# Substitutions in a minibinder against a helix-turn-helix protein

The site on this target, a helix-turn-helix domain-containing protein from the Terrabacteria group, posed a problem of mixed chemistry. A small nonpolar patch lay among serines, aromatic rings and positively charged arginines. A binder covering such a surface has to fit against the nonpolar groups while replacing the hydrogen bonds that the polar ones would otherwise make with water.

Target sequence: MPQRFLQLADVCEVLNISSSQAYALVRSGDLPAIRIGGRGQWRVEASELESFIQRKYSETREFVTSNPYAGVEAEPDSV

Starting minibinder, 75 residues: SFFRKAREKELRAEHRARLEAIIKEAGLSVPVDSLLNEDGSLNFDAGEEEVESDETFVAFLDANDDFKRQLAALN

Co-folded model of the target and the binder:
């Protein structure tokens, strides 16, 4: 079974982002996470990371729709 | 190669020195080795445990991101 809770290092690897970017996501609340352990180590539930990814797909779709690329007509559902 | 190994050694020393400077500037009394994994990269859980300041922790993270990017460029 994959681990249910991921460390920030795992988030960096999955999303292919820097550690400060991953920290900003959890620290701002954009990526829901918990703090556990004596001084509050970050953990991200795998289901929350999946939900975050789906939300980013939706946000990106909206951005592309609102900002069409000059080389094509604005049909963002075309892949 | 000899040049890549020498550059890697320099990068590891620079990374360690940068973290030591952050520790000193923040007034922390932890040894830098307590914040590092065996491969020299930052141990995030240890860093999270030792600092209360977002600013200091972000400085550790930025240093570690720079280190990893510089190492990757040697490949």
């Amino acid at each position: 079974m994959p681990q249910r809770f991921l460390q920030l290092a795992d988030v960096c690897e999955v999303l292919n982002i820097s550690s400060s970017q991953a920290y900003a996501l959890v620290r701002s609340g954009d990526l829901p996470a918990i703090r556990i352990g004596g001084r509050g180590q970050w953990r991200v539930e795998a289901s929350e990371l999946e939900s975050f990814i789906q939300r980013k797909y939706s946000e990106t779709r909206e951005f592309v729709t609102s900002n069409p690329y000059a080389g094509v007509e604005a049909e963002p559902d075309s892949v | 190669s000899f040049f890549r190994k020498a550059r890697e050694k320099e990068l590891r020393a620079e990374h360690r020195a940068r973290l030591e400077a952050i520790i000193k500037e923040a007034g922390l009394s932890v040894p830098v080795d307590s914040l590092l994994n065996e491969d020299g990269s930052l141990n995030f859980d240890a860093g999270e445990e030792e600092v209360e300041s977002d600013e200091t922790f972000v400085a550790f993270l930025d240093a570690n991101d720079d280190f990893k990017r510089q190492l990757a460029a040697l490949n």

All structures and outcomes here were computed by a prediction model, and none was confirmed by experiment. Each variant was made from the running best, initially the starting design, and compared with it. Substitutions always refer to the binder.

## N64G

Binder N64, in helix 3, had no consistent contact with the target. With glycine in its place, the variant ranked worse and could not be docked reliably. The contacts did not explain this, although glycine's flexibility may have weakened the helix.

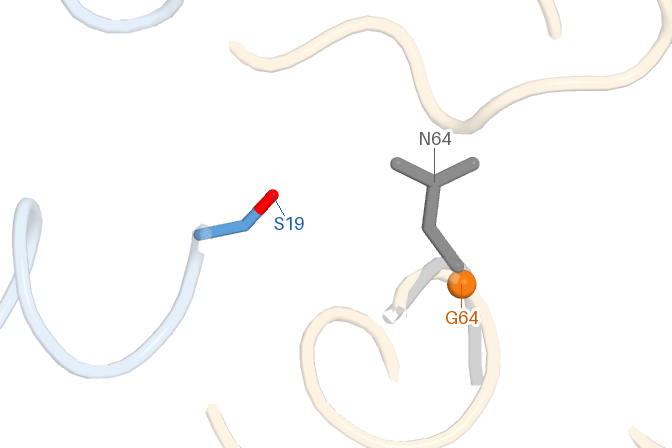
N64G near target S19, with the old side chain in gray, the new residue in orange and the target in blue. In every panel, a dashed line is a polar contact in that particular model; a bond that most other predictions lack is treated as absent in the text.

## E48F, L61V and N64L

Binder E48 lay against target W42 and hydrogen-bonded to its backbone, L61 touched target S19, S20 and Y23, and N64 had no regular partner. Changing them to phenylalanine, valine and leucine had a strongly negative predicted effect. The binding mode became uncertain. A lost hydrogen bond or valine's shorter reach could have contributed, but the three changes were not separable.

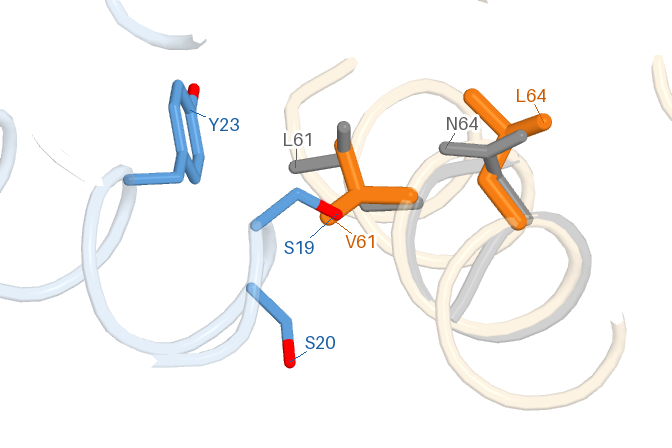
L61V and N64L, overlaid on the earlier design's pose, with target S19, S20 and Y23.

## F44N, D54G and F57E

This variant replaced binder F44, which covered target L8, A9 and S19; D54, which bonded to target Y23 and R27; and F57, which leaned on the same tyrosine. It ranked far worse, with no dependable placement on the target. Removing two aromatic rings and a salt bridge together probably stripped away too much of the interface.

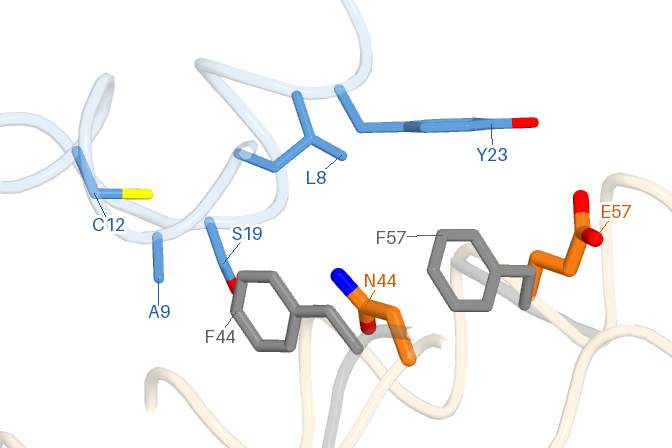
F44N and F57E, superimposed on the earlier pose, with target L8, A9, C12, S19 and Y23.

## F44Q, D45T and E48Y

Three residues of binder helix 2 changed: F44 at the target's L8 and A9 patch, D45 at target Q7, Q41 and R43, and E48 at target W42. The modelled interface deteriorated sharply, and no new contacts could be trusted. The combined loss of nonpolar cover and charge pairing was a plausible cause.

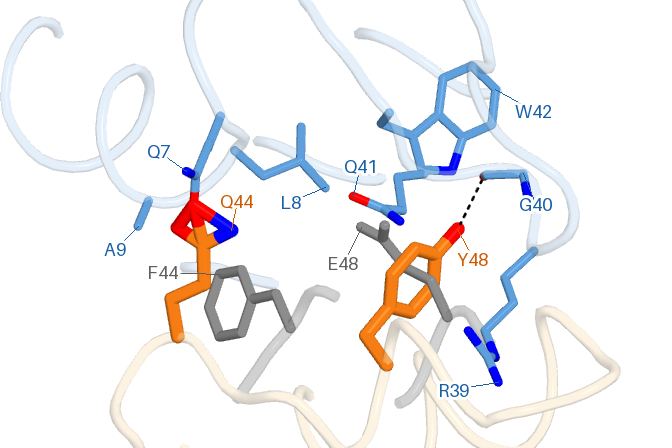
E48Y and F44Q among target residues including L8, A9, R39 and W42.

## D54L

Leucine replaced binder D54, which hydrogen-bonded to target Y23 and formed a salt bridge with target R27. Predicted binding was greatly reduced, and the binder's position was unresolved. Leucine resembles aspartate in its branching but can make neither interaction, suggesting that the carboxylate mattered here.

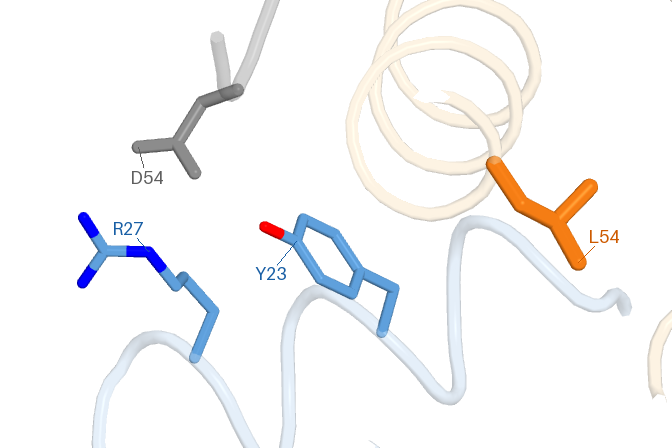
D54L, placed on the earlier design's pose, beside target Y23 and R27.

## D45N

Binder D45 paired with target R43, hydrogen-bonded to target Q7 and rested against target Q41. The asparagine variant was far inferior by the score and had no reliable pose. Because the amide keeps nearly the same size and can still form hydrogen bonds, the missing negative charge was the likeliest explanation.

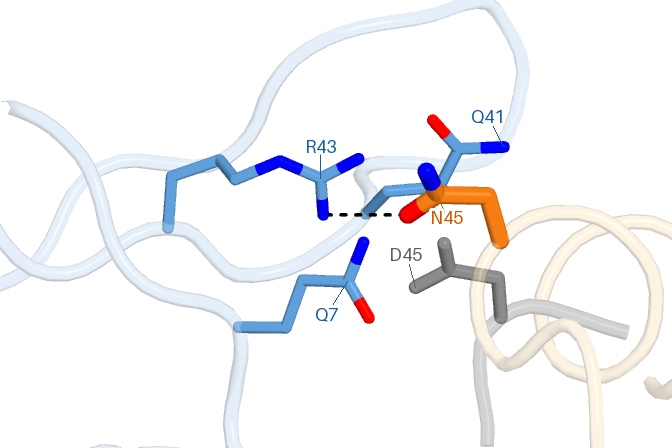
D45N with target Q7, Q41 and R43.

## E49D

Binder E49, lying against target R39, was shortened to aspartate. Predicted binding was essentially unchanged, and the starting design remained the running best. D49 added a salt bridge with target R39 and a hydrogen bond to target Q41, while binder D54 lost its close packing with target R27. These changes may have offset each other, or the new bonds may have been worth little in competition with water.

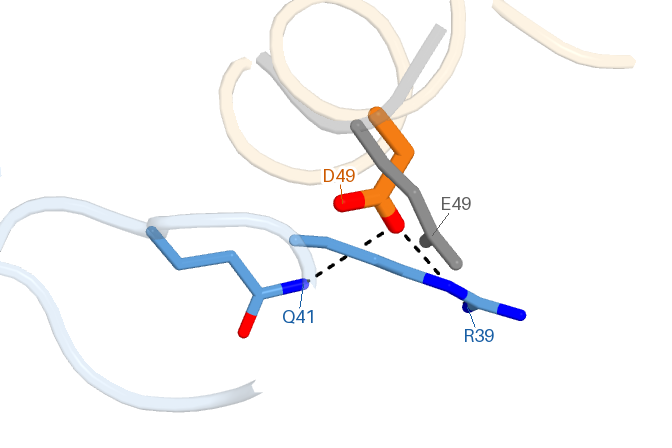
E49D beside target R39 and Q41.

## E48Q

Glutamine replaced binder E48, which touched target W42 and hydrogen-bonded to its backbone. The variant ranked better and became the running best. Q48 also made a hydrogen bond to that tryptophan. A neutral amide can both donate and accept hydrogen bonds and costs less to withdraw from water than a carboxylate, which may have suited this spot.

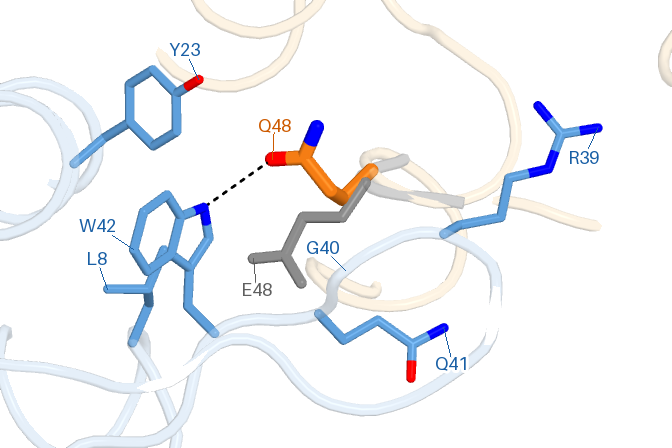
E48Q with target W42 and surrounding residues, including L8, Y23 and R39.

## E49S and L61D

Binder E49, which met target R39 through packing and a backbone hydrogen bond, became serine, and L61, spanning target S19, S20 and Y23, became aspartate. The predicted effect was strongly negative, leaving the complex poorly defined. Putting a charge where leucine had covered the target seemed the likelier cause, though neither substitution was isolated.

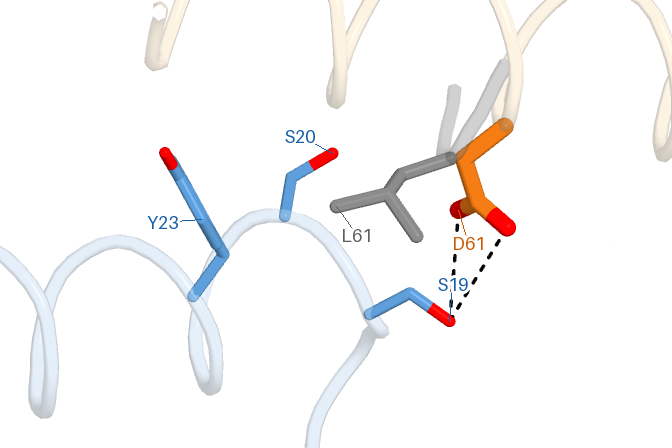
L61D facing target S19, S20 and Y23.

## V51A and D54E

Binder V51, a loop residue without a steady partner, became alanine, while D54, bonded to target Y23 and R27, became glutamate. The modelled interface improved greatly, and both substitutions were carried forward. E54 kept the hydrogen bond and salt bridge and added packing against the tyrosine. A51 grazed target R39, and binder L61 lost contact with target S20. The longer acid may have reached its partners more comfortably, but the smaller loop residue could also have helped.

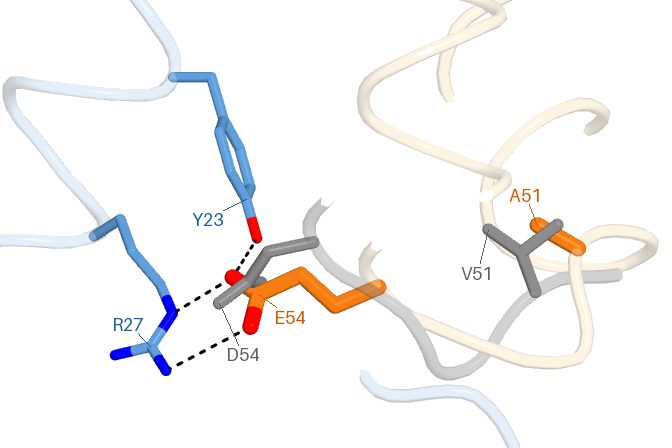
D54E and V51A, shown with target Y23 and R27.

## D65L

Leucine was substituted for binder D65, which sat against target S18 and S19 and hydrogen-bonded to the side chains and backbone of target S19 and S20. This variant ranked far worse and yielded no trustworthy arrangement. Aspartate is well suited to accepting hydrogen bonds at the start of a helix, where these serines lay, and leucine presumably left those donors unsatisfied.

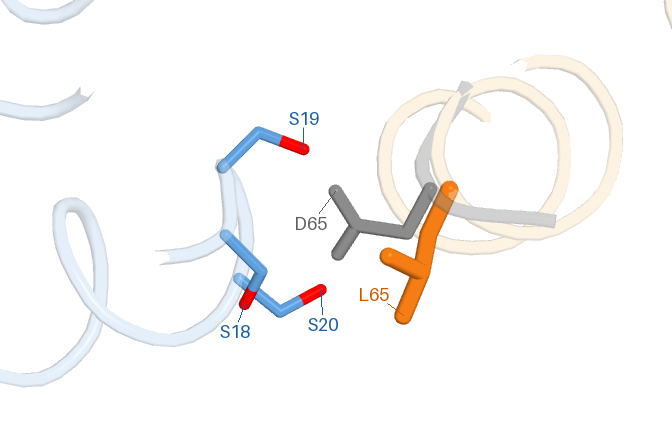
D65L at target S18, S19 and S20.

## S41G, F44L and D62K

Before these substitutions, binder S41 sat in a loop without a regular target contact, F44 covered target L8, A9, C12 and S19, and D62 hydrogen-bonded to target S20. The variant was superior by the score, so all three changes entered the running best.

G41 still had no steady partner, L44 kept the phenylalanine's contacts except target C12, and K62 only brushed target S20. Elsewhere, binder L61 regained target S20 and binder D65 gained a hydrogen bond to target S18. The binder may have settled better against the serines, although the gain could not be assigned to one substitution.

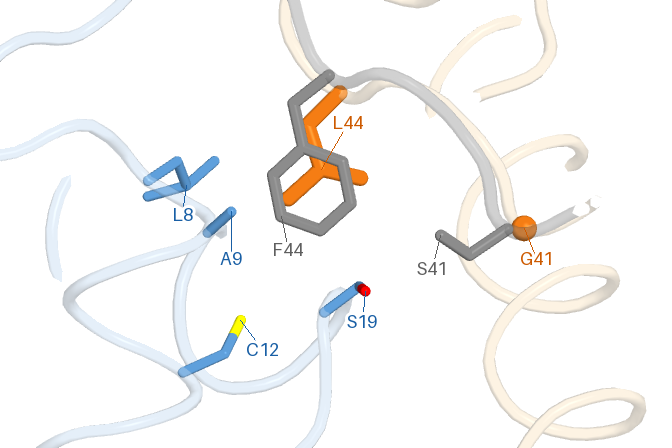
F44L and S41G, shown with target L8, A9, C12 and S19.

## E49R, N64S and D65L

This variant altered binder E49 beside target R39, N64, which by now hydrogen-bonded to target S19, and D65 at the target's serine cluster. Predicted binding fell steeply, and the pose was uncertain. D65L had already been damaging alone and may have sufficed, while arginine next to a target arginine could have added repulsion.

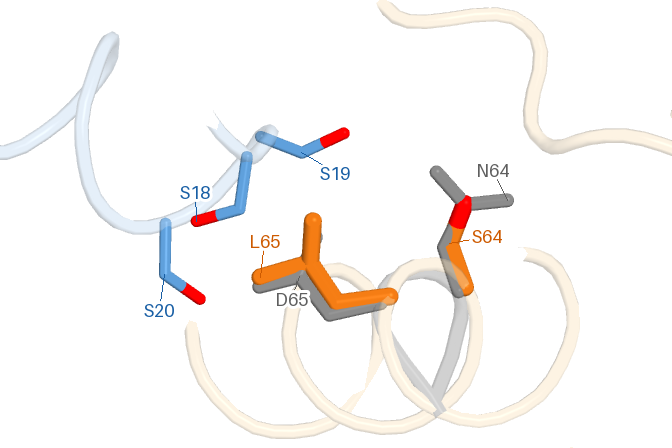
D65L and N64S, overlaid on the earlier pose, with target S18, S19 and S20.

## D65Q

Binder D65, then hydrogen-bonded to target S18 and S20 and to the backbone of target S19 and S20, became glutamine. The modelled interface deteriorated severely. Q65 touched target S18 and kept a hydrogen bond to target S20, but its backbone bonds were gone. Binder L61 exchanged packing against target S20 for a backbone hydrogen bond. Polarity alone was apparently insufficient without aspartate's charge, its short reach or both.

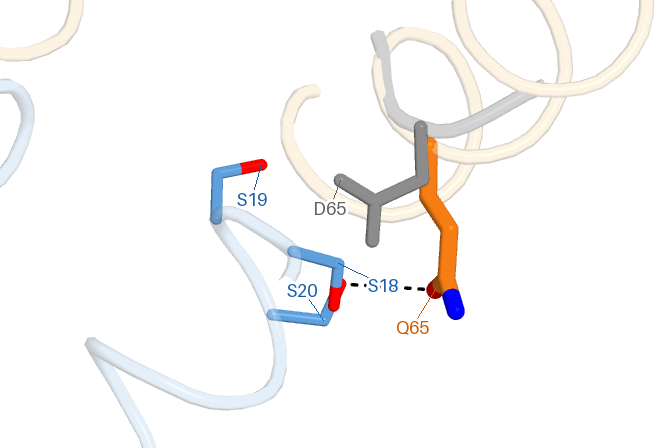
D65Q next to target S18, S19 and S20.

## L44N, E49Y and E54M

The residues replaced were binder L44 on target L8, A9 and S19, E49 on target R39, and E54 on target Y23 and R27. The result ranked far worse and could not be positioned with confidence. Losing the acid at position 54 echoed D54L, and asparagine probably matched the nonpolar patch poorly.

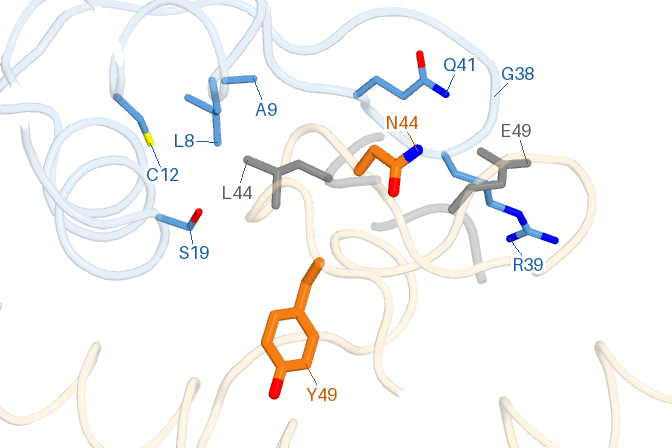
L44N and E49Y with target residues including L8, A9, S19 and R39.

## L44F, E49A and A51G

Binder L44, at the target's nonpolar patch, reverted to phenylalanine. E49, against target R39, became alanine, and A51, at the fringe of that arginine, became glycine. By the score the variant was far inferior, and its contacts could not be established. Since phenylalanine had been accommodated earlier, suspicion fell on the trimmed side chain at 49, a more flexible loop or the combination.

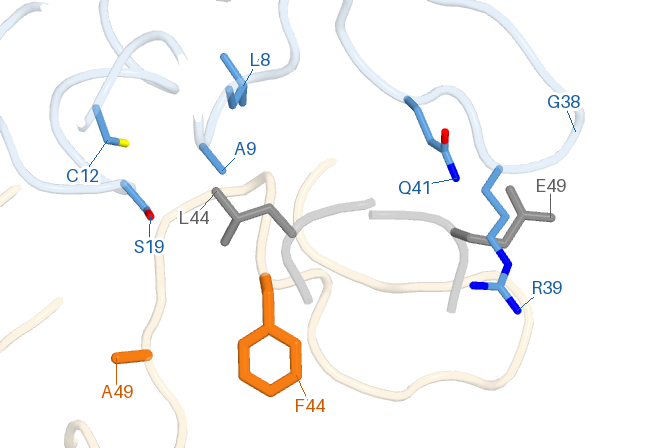
L44F and E49A with target residues including L8, A9, C12 and R39.

## N64L

Leucine took the place of binder N64, a hydrogen-bond partner of target S19. The predicted effect was large and negative. L64 made only glancing contact with that serine, and binder L44 lost its contact there. Binder Q48 switched its hydrogen bond from target W42 to the backbone of target G40. The asparagine may therefore have helped align the wider interface.

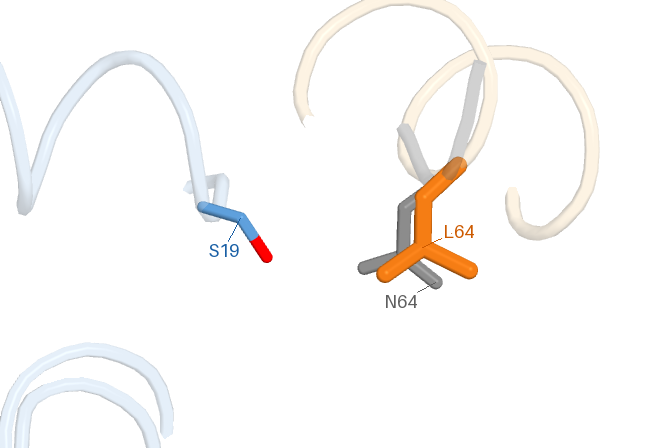
N64L beside target S19.

## K62D

Binder K62, in marginal contact with target S20, was returned to aspartate. The variant ranked about level with the running best, and lysine was retained. D62 restored the hydrogen bond to the serine without evident benefit, suggesting that the earlier gain had owed more to S41G, F44L or both.

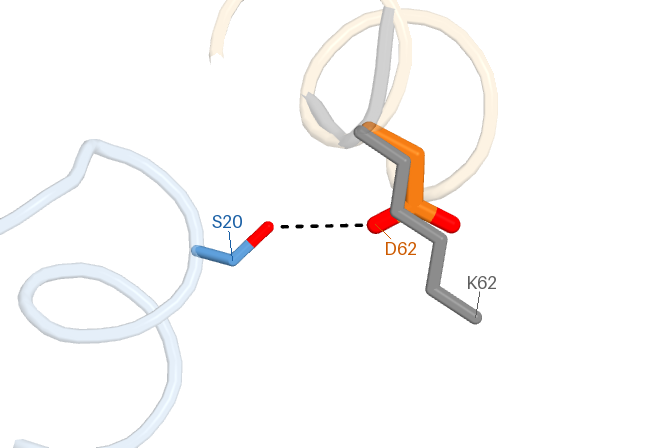
K62D near target S20.

## E49Y

Tyrosine replaced binder E49, which lay against target R39 and bonded to it through the backbone. Predicted binding stayed about the same, and the substitution was not kept. Y49 still rested on the arginine but lacked the backbone bond. Binder D45 gained a hydrogen bond to target Q7, while binder Q48 lost its bond to target W42. Position 49 apparently did not need a negative charge.

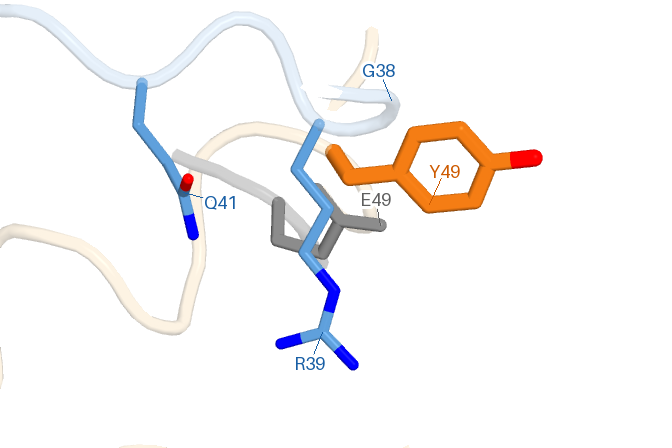
E49Y with target G38, R39 and Q41.

## The overall best and what the target favored

The best design carried S41G, F44L, E48Q, V51A, D54E and D62K. It ranked far better than the start, and its interface was predicted with confidence.

Final sequence: SFFRKAREKELRAEHRARLEAIIKEAGLSVPVDSLLNEDGGLNLDAGQEEAESEETFVAFLKANDDFKRQLAALN

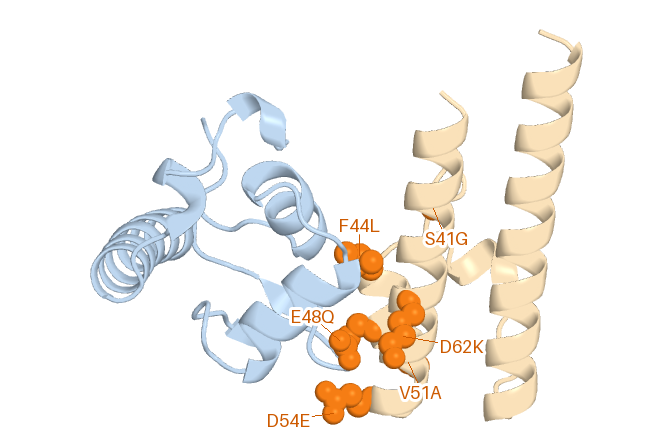
The final complex, with the target in pale blue, the binder in pale orange and side chains that differ from the start as orange spheres.

The predictions favored three acidic anchors on the binder: D45 against target R43, an acid at 54 against target Y23 and R27 (glutamate in the best design, alongside A51), and D65 at target S18 to S20. Neutral amides suited binder position 48, by target W42, and position 64, by target S19. Nonpolar cover came from leucine or phenylalanine at binder position 44, over target L8 and A9, and from binder F57, V58 and L61 around target Y23, although none of these was varied alone.

Binder positions 49 and 62 tolerated the single substitutions tried, and extra polar bonds there brought no predicted gain. The predictions argued against neutralizing any acidic anchor, against glycine or leucine at 64 and, on the weaker evidence of combined substitutions, against polar side chains at 44, 57 and 61.